# Side-chain chemistry at a nanobody interface with a DUF1508 protein

A site built from exposed backbone and greasy side chains sets a binder two chemical tasks. Polar groups that lose contact with water need new hydrogen-bond partners, while nonpolar surfaces need a close steric fit. The target here, a DUF1508 domain-containing protein from Microbacteriaceae, poses both across a surface of strands, loops and helix.

Target sequence: MVTMTELFFLVDAGEGRWYVRHQLTDEPAGSILRTSRGYALMNTEKRPLGTYDTIADALRSLYATV

Starting nanobody (VHH): QVQLQESGGGLVQAGGSLRLSCAASGSIDSIKSSGWYRQAPGKEREFVAGITSFRRTNYADSVKGRFTISRDNDTVYLQMNSLKPEDTAVYYCAANEFPFLGVADDVEYWGQGTQVTVSS

Computed backbone of the complex, before any changes:
């Protein structure tokens, strides 16, 4: 079974930033920025999807949109 | 519980190579990513390299082209080539039940660390 933990992976972009990519295809899936409020998630169209307490929560939210 | 045991650290001349190993034991079926962090004196522990259960890799900019992460069953390797004095640090094996490692605070499991010293 493919789960949220298997759909995406992160690529370090430095300075508290990560690119989110699809594990199977290596295609862009979004990005995450660490802020003082938490982890800000953006989709591939650079639209904010929310700010989350953990990277795991951000990825769960991204999983729900795809 | 997951236990991580590093090996392979040591002293090496600049330009040289080392290969670090990290053996995982315990409940390892749930591990989705593994990797390496390092900490130099007076600095924060920083990400070096990561590998997922699907073998996707990523590297900090400072080591790209010089370091290679790989895995074989329950062991993760870090091949470090073209070593520089600024690579001197304690290297820590890390593992998560998610396919990412993040900042040091996001890491679920740590090894004890192995010293790498690169002399000029």
């Amino acid at each position: 079974m493919v789960t949220m933990t298997e759909l995406f992976f992160l690529v370090d972009a430095g300075e508290g930033r990560w690119y989110v990519r699809h594990q199977l295809t290596d295609e862009p899936a979004g990005s995450i920025l660490r802020t003082s409020r938490g982890y800000a998630l953006m989709n591939t169209e650079k639209r904010p999807l929310g700010t989350y307490d953990t990277i795991a929560d951000a990825l769960r939210s991204l999983y729900a949109t795809v | 519980q997951v236990q991580l045991q590093e090996s392979g650290g040591g002293l090496v001349q600049a330009g040289g190579s080392l290969r670090l190993s990290c053996a995982a034991s315990g409940s390892i079926d749930s591990i989705k990513s593994s990797g390496w962090y390092r900490q130099a004196p007076g600095k924060e522990r920083e990400f070096v390299a990561g590998i997922t259960s699907f073998r996707r890799t990523n590297y900090a900019d400072s080591v790209k082209g010089r370091f290679t992460i790989s895995r074989d069953n329950d062991t993760v390797y870090l091949q470090m080539n073209s070593l520089k004095p600024e690579d001197t640090a304690v290297y820590y094996c890390a593992a998560n039940e998610f396919p990412f490692l993040g900042v040091a605070d996001d890491v679920e499991y740590w090894g004890q660390g192995t010293q790498v010293t690169v002399s000029s």

All structures and binding outcomes below are computational estimates, with no experimental measurement behind them. Residues are numbered sequentially along each chain, rather than by an antibody convention. Mutations are always in the nanobody, and each trial is built on and compared with the reference, the best design up to that point.

## The helical patch and the neighboring strand

Trial 1 makes F100W in CDR3, where Phe100 lies against a hydrophobic patch formed by the target's Leu10, Ile55, Ala56 and Leu59. The mutation is predicted to be harmless but no improvement, so the reference stays. Trp100 touches the same residues, which suggests that the patch has room for a larger aromatic ring. Nearby, the nanobody's Pro99 gains contact with target Gln23, while its Phe98 leaves target Ala56.

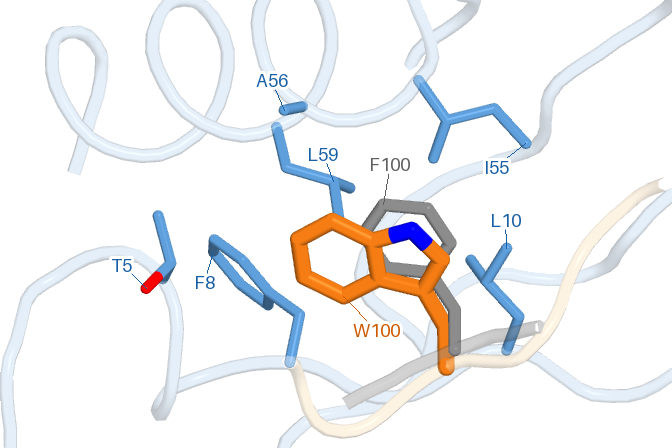
F100W near target Leu10, Ile55, Ala56 and Leu59, with the old side chain in gray, the new one in orange and target residues in blue. Each close-up shows one of several predicted models, with close polar atoms joined by dashes; the discussion ignores those that don't recur across predictions.

Trial 2 tests T52V in CDR2. Thr52 rests against target Phe9 and hydrogen-bonds to target Gln23. The change is predicted to be highly damaging and is discarded. The variant cannot be placed reliably on the target. Valine closely matches threonine in shape but has a methyl in place of the hydroxyl, so the missing hydrogen bond is a likely cause.

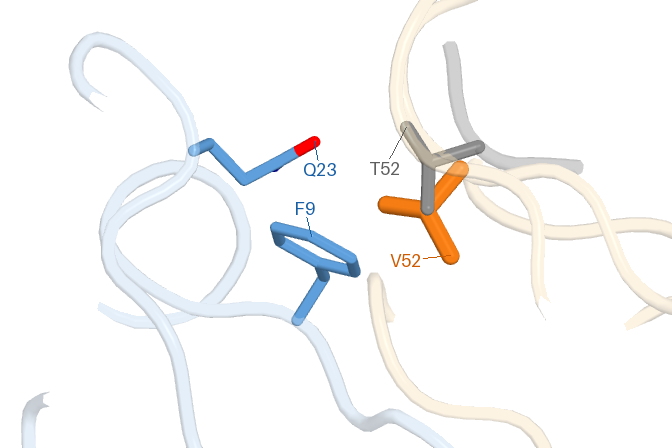
T52V, overlaid on the reference pose, with target Phe9 and Gln23.

Trial 3 introduces P99S at a CDR3 proline that touches target Thr5. It is predicted to stabilize the complex greatly, and the variant becomes the reference. Ser99 pairs its backbone with that of target Thr5, hydrogen-bonds through its side chain to the backbone of target Thr5 and Phe8, and contacts target Glu6. Proline has neither a backbone NH nor a hydroxyl, so serine probably satisfies polar groups that proline could not.

Other contacts adjust as well. The nanobody's Phe54 gains a backbone hydrogen bond to target Gln23, and its Phe100 reaches target Phe9. Its Asp106 trades a hydrogen bond with target Tyr39 for contact with target Ile55, and its Phe98 loses target Ala56.

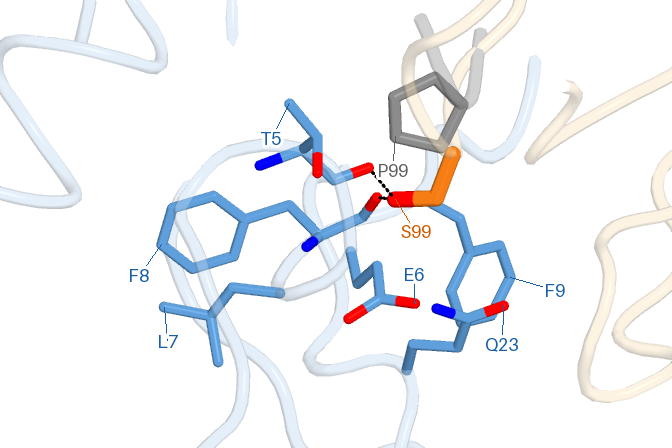
P99S beside target Thr5, Glu6, Phe8 and Phe9.

## The CDR2 and CDR3 contact surfaces

Trial 4 combines S99G+G102A+D106P in CDR3. Ser99 bonds to the backbone of target Thr5 and Phe8, Gly102 grazes target Leu10, Trp18 and Ile55, and Asp106 touches target Ile55. Together the mutations are predicted to be very harmful, and none is kept. No dependable binding geometry emerges. Removing the serine hydroxyl and changing backbone flexibility at all three sites are plausible causes that this trial cannot separate.

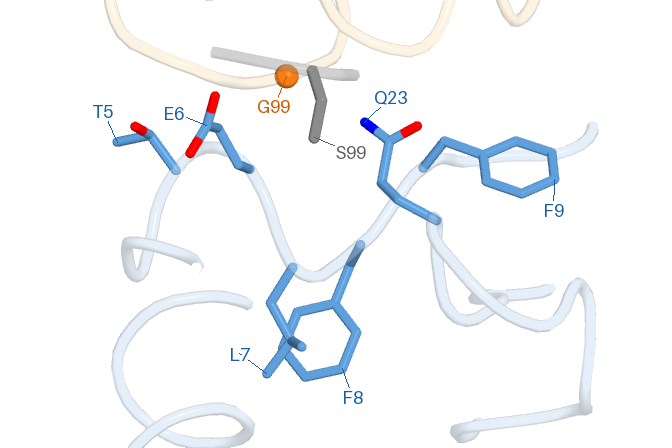
S99G with target Thr5, Glu6, Phe8 and Phe9.

In trial 5, T52Q replaces the threonine that contacts target Phe9 and bonds to target Gln23. A large destabilization of the complex is predicted, leaving the reference in place. The variant's position on the target is uncertain. Glutamine can form hydrogen bonds, but its longer side chain may hold the polar group too far out to substitute for the hydroxyl.

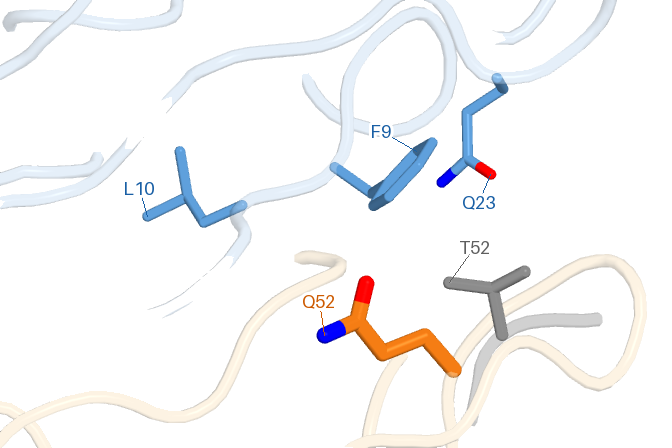
T52Q near target Phe9, Leu10 and Gln23.

Trial 6 applies F54L+R56I+S99A. Phe54 lies against target Gln23 and Leu24, while Arg56 bonds to their backbone and touches target Phe9 and Asp26. Ser99 engages the backbone of target Thr5 and Phe8. The set is predicted to be severely damaging and is dropped. Without a trustworthy model of this complex, the explanation rests on chemistry: isoleucine and alanine cannot make the side-chain hydrogen bonds of arginine and serine, and either loss could matter.

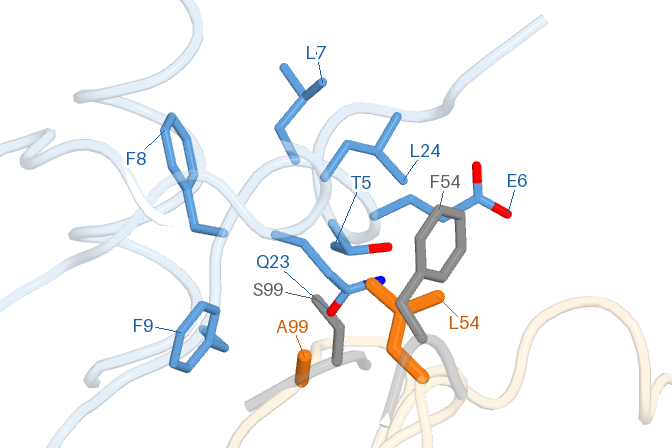
S99A and F54L with target Thr5, Phe8, Gln23 and Leu24.

Trial 7 makes G102P, at the glycine that only brushes target Leu10, Trp18 and Ile55. This mutation is predicted to be strongly harmful and is not retained. Pro102 makes firmer contact with target Leu10 and Trp18, and the nanobody picks up contacts at target Gln23 and Ala56. However, its Phe47 loses target Asp12, its Thr52 loses target Phe9, and its Phe54 loses the backbone bond to target Gln23. The rigid ring may reshape CDR3 and shift the whole nanobody, outweighing the better local packing.

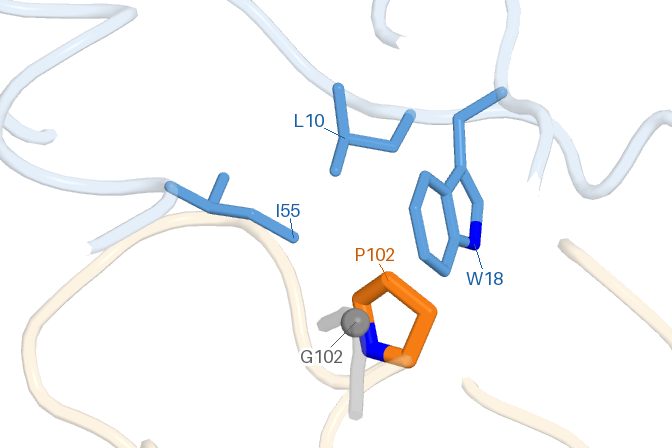
G102P next to target Leu10, Trp18 and Ile55.

Trial 8 pairs T52S+D106I. Thr52 meets target Phe9 and Gln23, and Asp106 lies against target Ile55. The pair is predicted to destabilize the complex sharply, so the reference stands. The variant has no well-defined placement. Serine keeps the hydroxyl but lacks the methyl that may help threonine fit, although the isoleucine could equally be responsible.

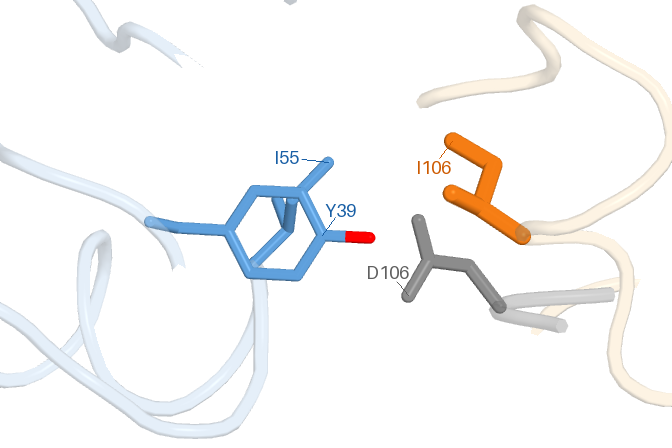
D106I near target Tyr39 and Ile55.

## The strand edge and the N-terminal loop

Trial 9 brings together T57A+N58S+F100W. Thr57 has marginal contact with target Phe9, and Asn58 touches target Val11 and bonds to the backbone of target Leu10 and Asp12. Phe100 covers the hydrophobic patch and target Phe9. The combination is predicted to be advantageous, and all three mutations enter the reference.

Ala57 remains peripheral, Ser58 keeps target Val11 and Asp12 but loses the bond to target Leu10, and Trp100 holds the patch without target Phe9. The nanobody also loses the Phe54 backbone bond to target Gln23 and the Asp106 contact with target Ile55. These contacts do not explain the gain, and no single mutation can be credited.

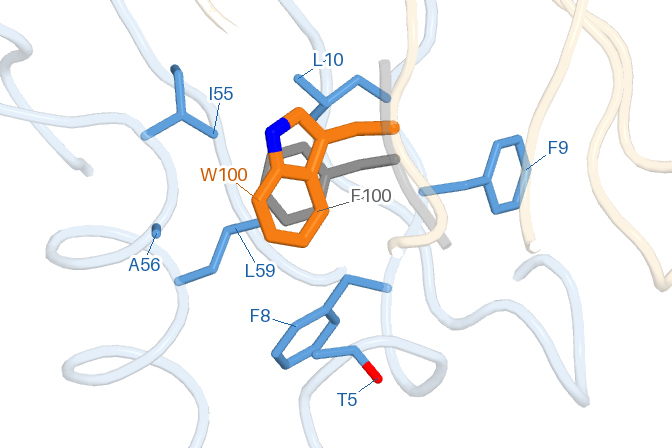
F100W with target Phe9, Leu10, Ile55, Ala56 and Leu59.

Trial 10 tests F98G+S99A+G102S. Phe98 rests on target Thr5, Ser99 bonds to target Thr5 and Phe8, and the Gly102 backbone bonds to target Trp18 in this reference. The result is predicted to be very damaging, and the variant is set aside. Gly98 scarcely reaches target Thr5, Ala99 keeps only the backbone pairing with it, and Ser102 merely skims target Leu10 and Trp18. Weaker contact at all three sites probably contributes.

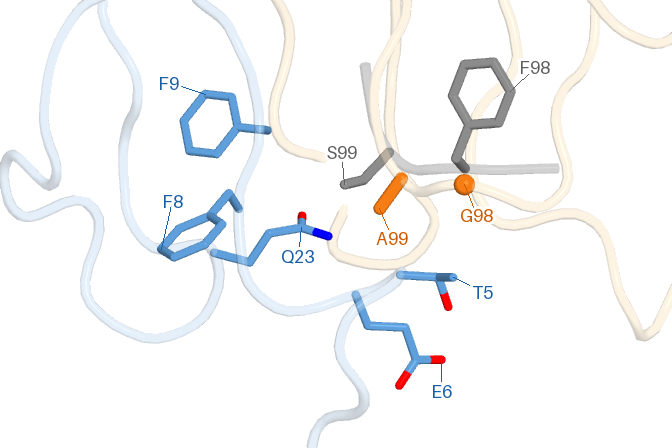
S99A and F98G beside target Thr5, Glu6 and Phe8.

Trial 11 makes F54W+S99G+W100F. Phe54 contacts target Gln23 and Leu24, Ser99 bonds to target Thr5 and Phe8, and Trp100 occupies the hydrophobic patch. These mutations are predicted to do great harm and are rejected. No reliable complex is obtained. Because phenylalanine served at position 100 in earlier references, the lost serine hydroxyl or the bulkier Trp54 is the likelier cause.

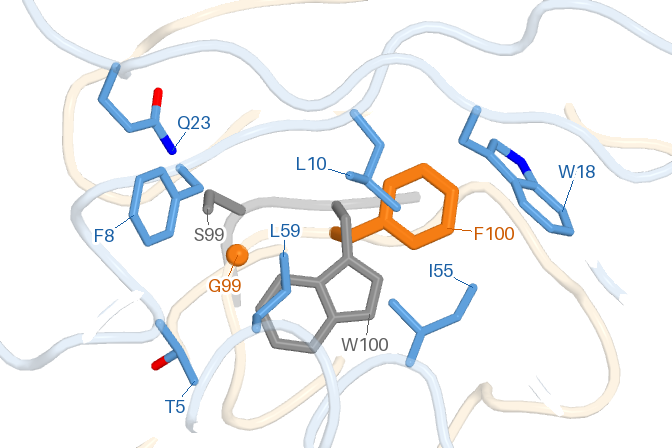
W100F and S99G with target Thr5, Phe8, Leu10, Ile55 and Leu59.

Trial 12 introduces S53D+F54L+S99Y. Ser53 lightly touches target Gln23, Phe54 lies against target Gln23 and Leu24, and Ser99 sits close to the backbone of target Thr5 and Phe8. The complex is predicted to be greatly destabilized, and the reference is unchanged. The binding mode is unresolved. Tyrosine carries its hydroxyl on a ring that may not fit the serine's space, and the new negative charge at position 53 could add a penalty.

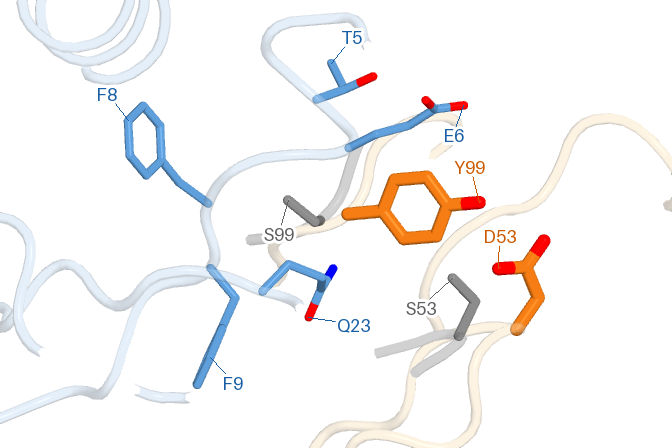
S99Y and S53D near target Thr5, Phe8 and Gln23.

## The surroundings of target Thr5 and Gln23

Trial 13 combines F54L+S58N+F98Y. Phe54 touches target Gln23 and Leu24, Ser58 engages target Val11 and Asp12, and Phe98 touches target Thr5. The set is predicted to be tolerated, with no clear gain, and is not carried forward. Leu54 keeps its predecessor's contacts and adds a backbone bond to target Gln23, Asn58 restores the bond to target Leu10, and Tyr98 stays on target Thr5. The nanobody's Trp100 exchanges target Ile55 for Met4. These positions appear to accept related side chains, although opposing effects could cancel.

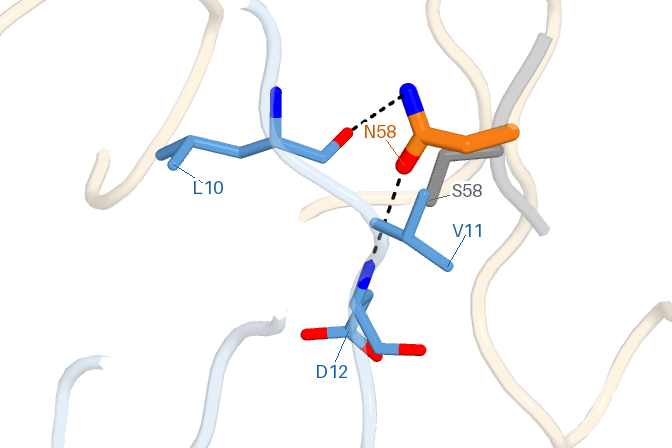
S58N alongside target Leu10, Val11 and Asp12.

Trial 14 pairs S34T+F98H. Ser34, in CDR1, has no persistent target contact, while Phe98 lies against target Thr5. The pair is predicted to be helpful and forms the new reference. Thr34 likewise makes no lasting contact, His98 keeps target Thr5, and the nanobody's Trp100 moves from target Ile55 to Met4. That shift brought no gain in trial 13, so the contacts leave the improvement unexplained. A more polar ring may suit the threonine, or Thr34 may support the loops indirectly.

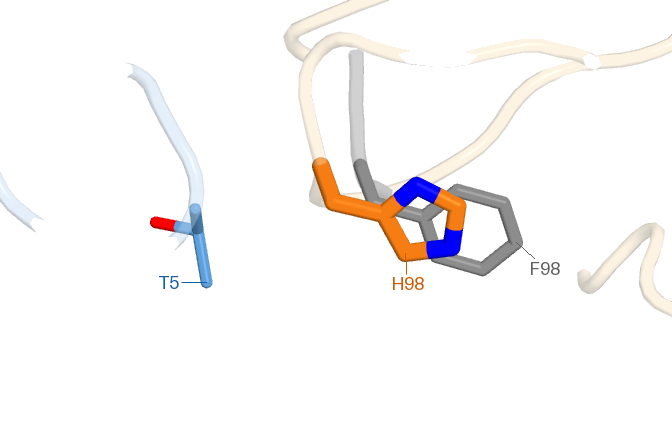
F98H next to target Thr5.

Trial 15 applies S99A+G102S. Ser99 bonds to target Thr5 and Phe8 and touches target Glu6, while Gly102 lies loosely by target Leu10, Trp18 and Ile55. The mutations are predicted to be highly damaging and are not adopted. Ala99 retains the backbone pairing and touches target Phe9 but loses the side-chain hydrogen bonds, whereas Ser102 gains bonds to target Trp18. The nanobody's Trp100 and Val103 reach target Ile55, but its Trp100 leaves target Met4 and its Lys32 leaves target Thr5. The new contacts apparently cannot offset the lost hydroxyl, the replaced glycine, or both.

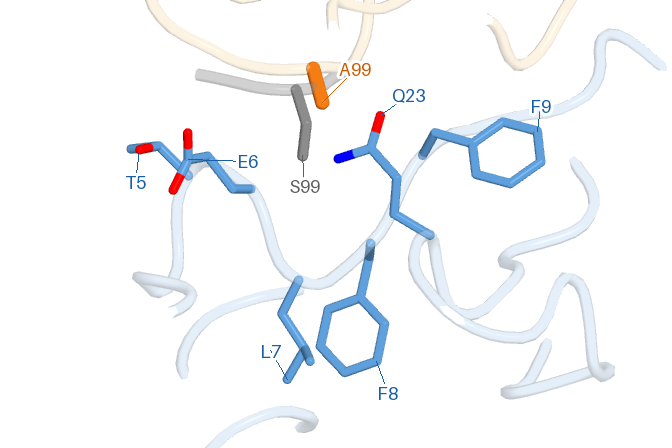
S99A with target Thr5, Glu6, Phe8 and Phe9.

Trial 16 makes T52Y, where Thr52 contacts target Phe9 and Gln23 and hydrogen-bonds to the latter. Tyrosine is predicted to destabilize the complex severely, so threonine stays. Tyr52 still touches target Phe9 but loses target Gln23, despite new contacts from the nanobody's Ser53 to target Gln23 and its Trp100 to target Phe9. As with glutamine, the polar group probably sits too far from the backbone.

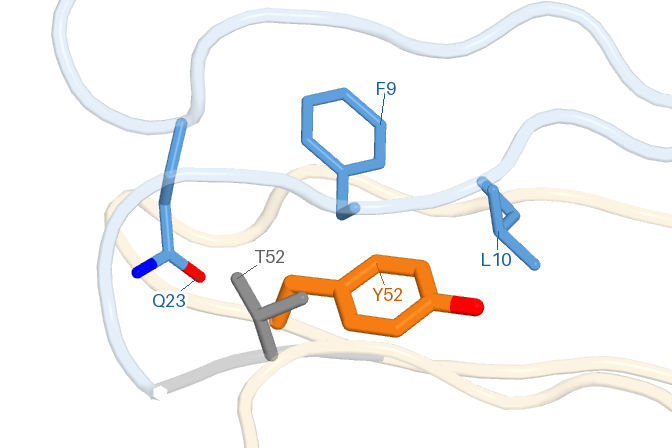
T52Y near target Phe9, Leu10 and Gln23.

## The whole interface

The best design is the trial 14 variant, carrying S34T+T57A+N58S+F98H+P99S+F100W. Its interface is modelled with confidence, and it is predicted to bind far better than the starting nanobody.

Final sequence: QVQLQESGGGLVQAGGSLRLSCAASGSIDSIKSTGWYRQAPGKEREFVAGITSFRRASYADSVKGRFTISRDNDTVYLQMNSLKPEDTAVYYCAANEHSWLGVADDVEYWGQGTQVTVSS

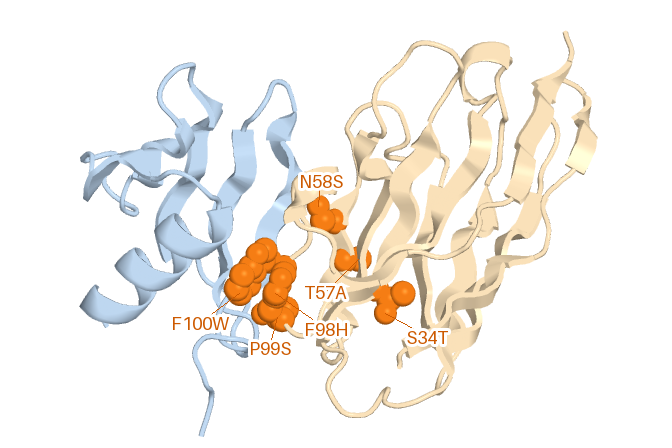
The final complex, with the target in pale blue, the nanobody in pale orange and side chains that differ from the start as orange spheres.

Above all, the predictions favor short hydroxyl-bearing side chains at two nanobody positions. Ser99 engages the backbone of target Thr5 and Phe8 and gives the only large predicted gain from a single mutation. Thr52 fits against target Phe9 while bonding to target Gln23. A large aromatic residue at position 100, phenylalanine or tryptophan, covers the patch around target Leu10, Ala56 and Leu59.

Around these, the favored design keeps Arg56 bonded to the backbone of target Gln23 and Leu24, though its role is not tested alone. It also has a hydrophobic residue at 54, serine or asparagine at 58 for the backbone of target Asp12, and a ring at 98 against target Thr5. The nanobody's Lys32, Phe47 and Val103 add contacts whose importance is untested.

The predictions argue against proline at 99 or 102 and against nonpolar or longer side chains at 52. Every variant that replaces Ser99 or Gly102 also fares much worse, although mostly alongside other mutations. On this target, extra contacts are not predicted to make up for disturbing those residues.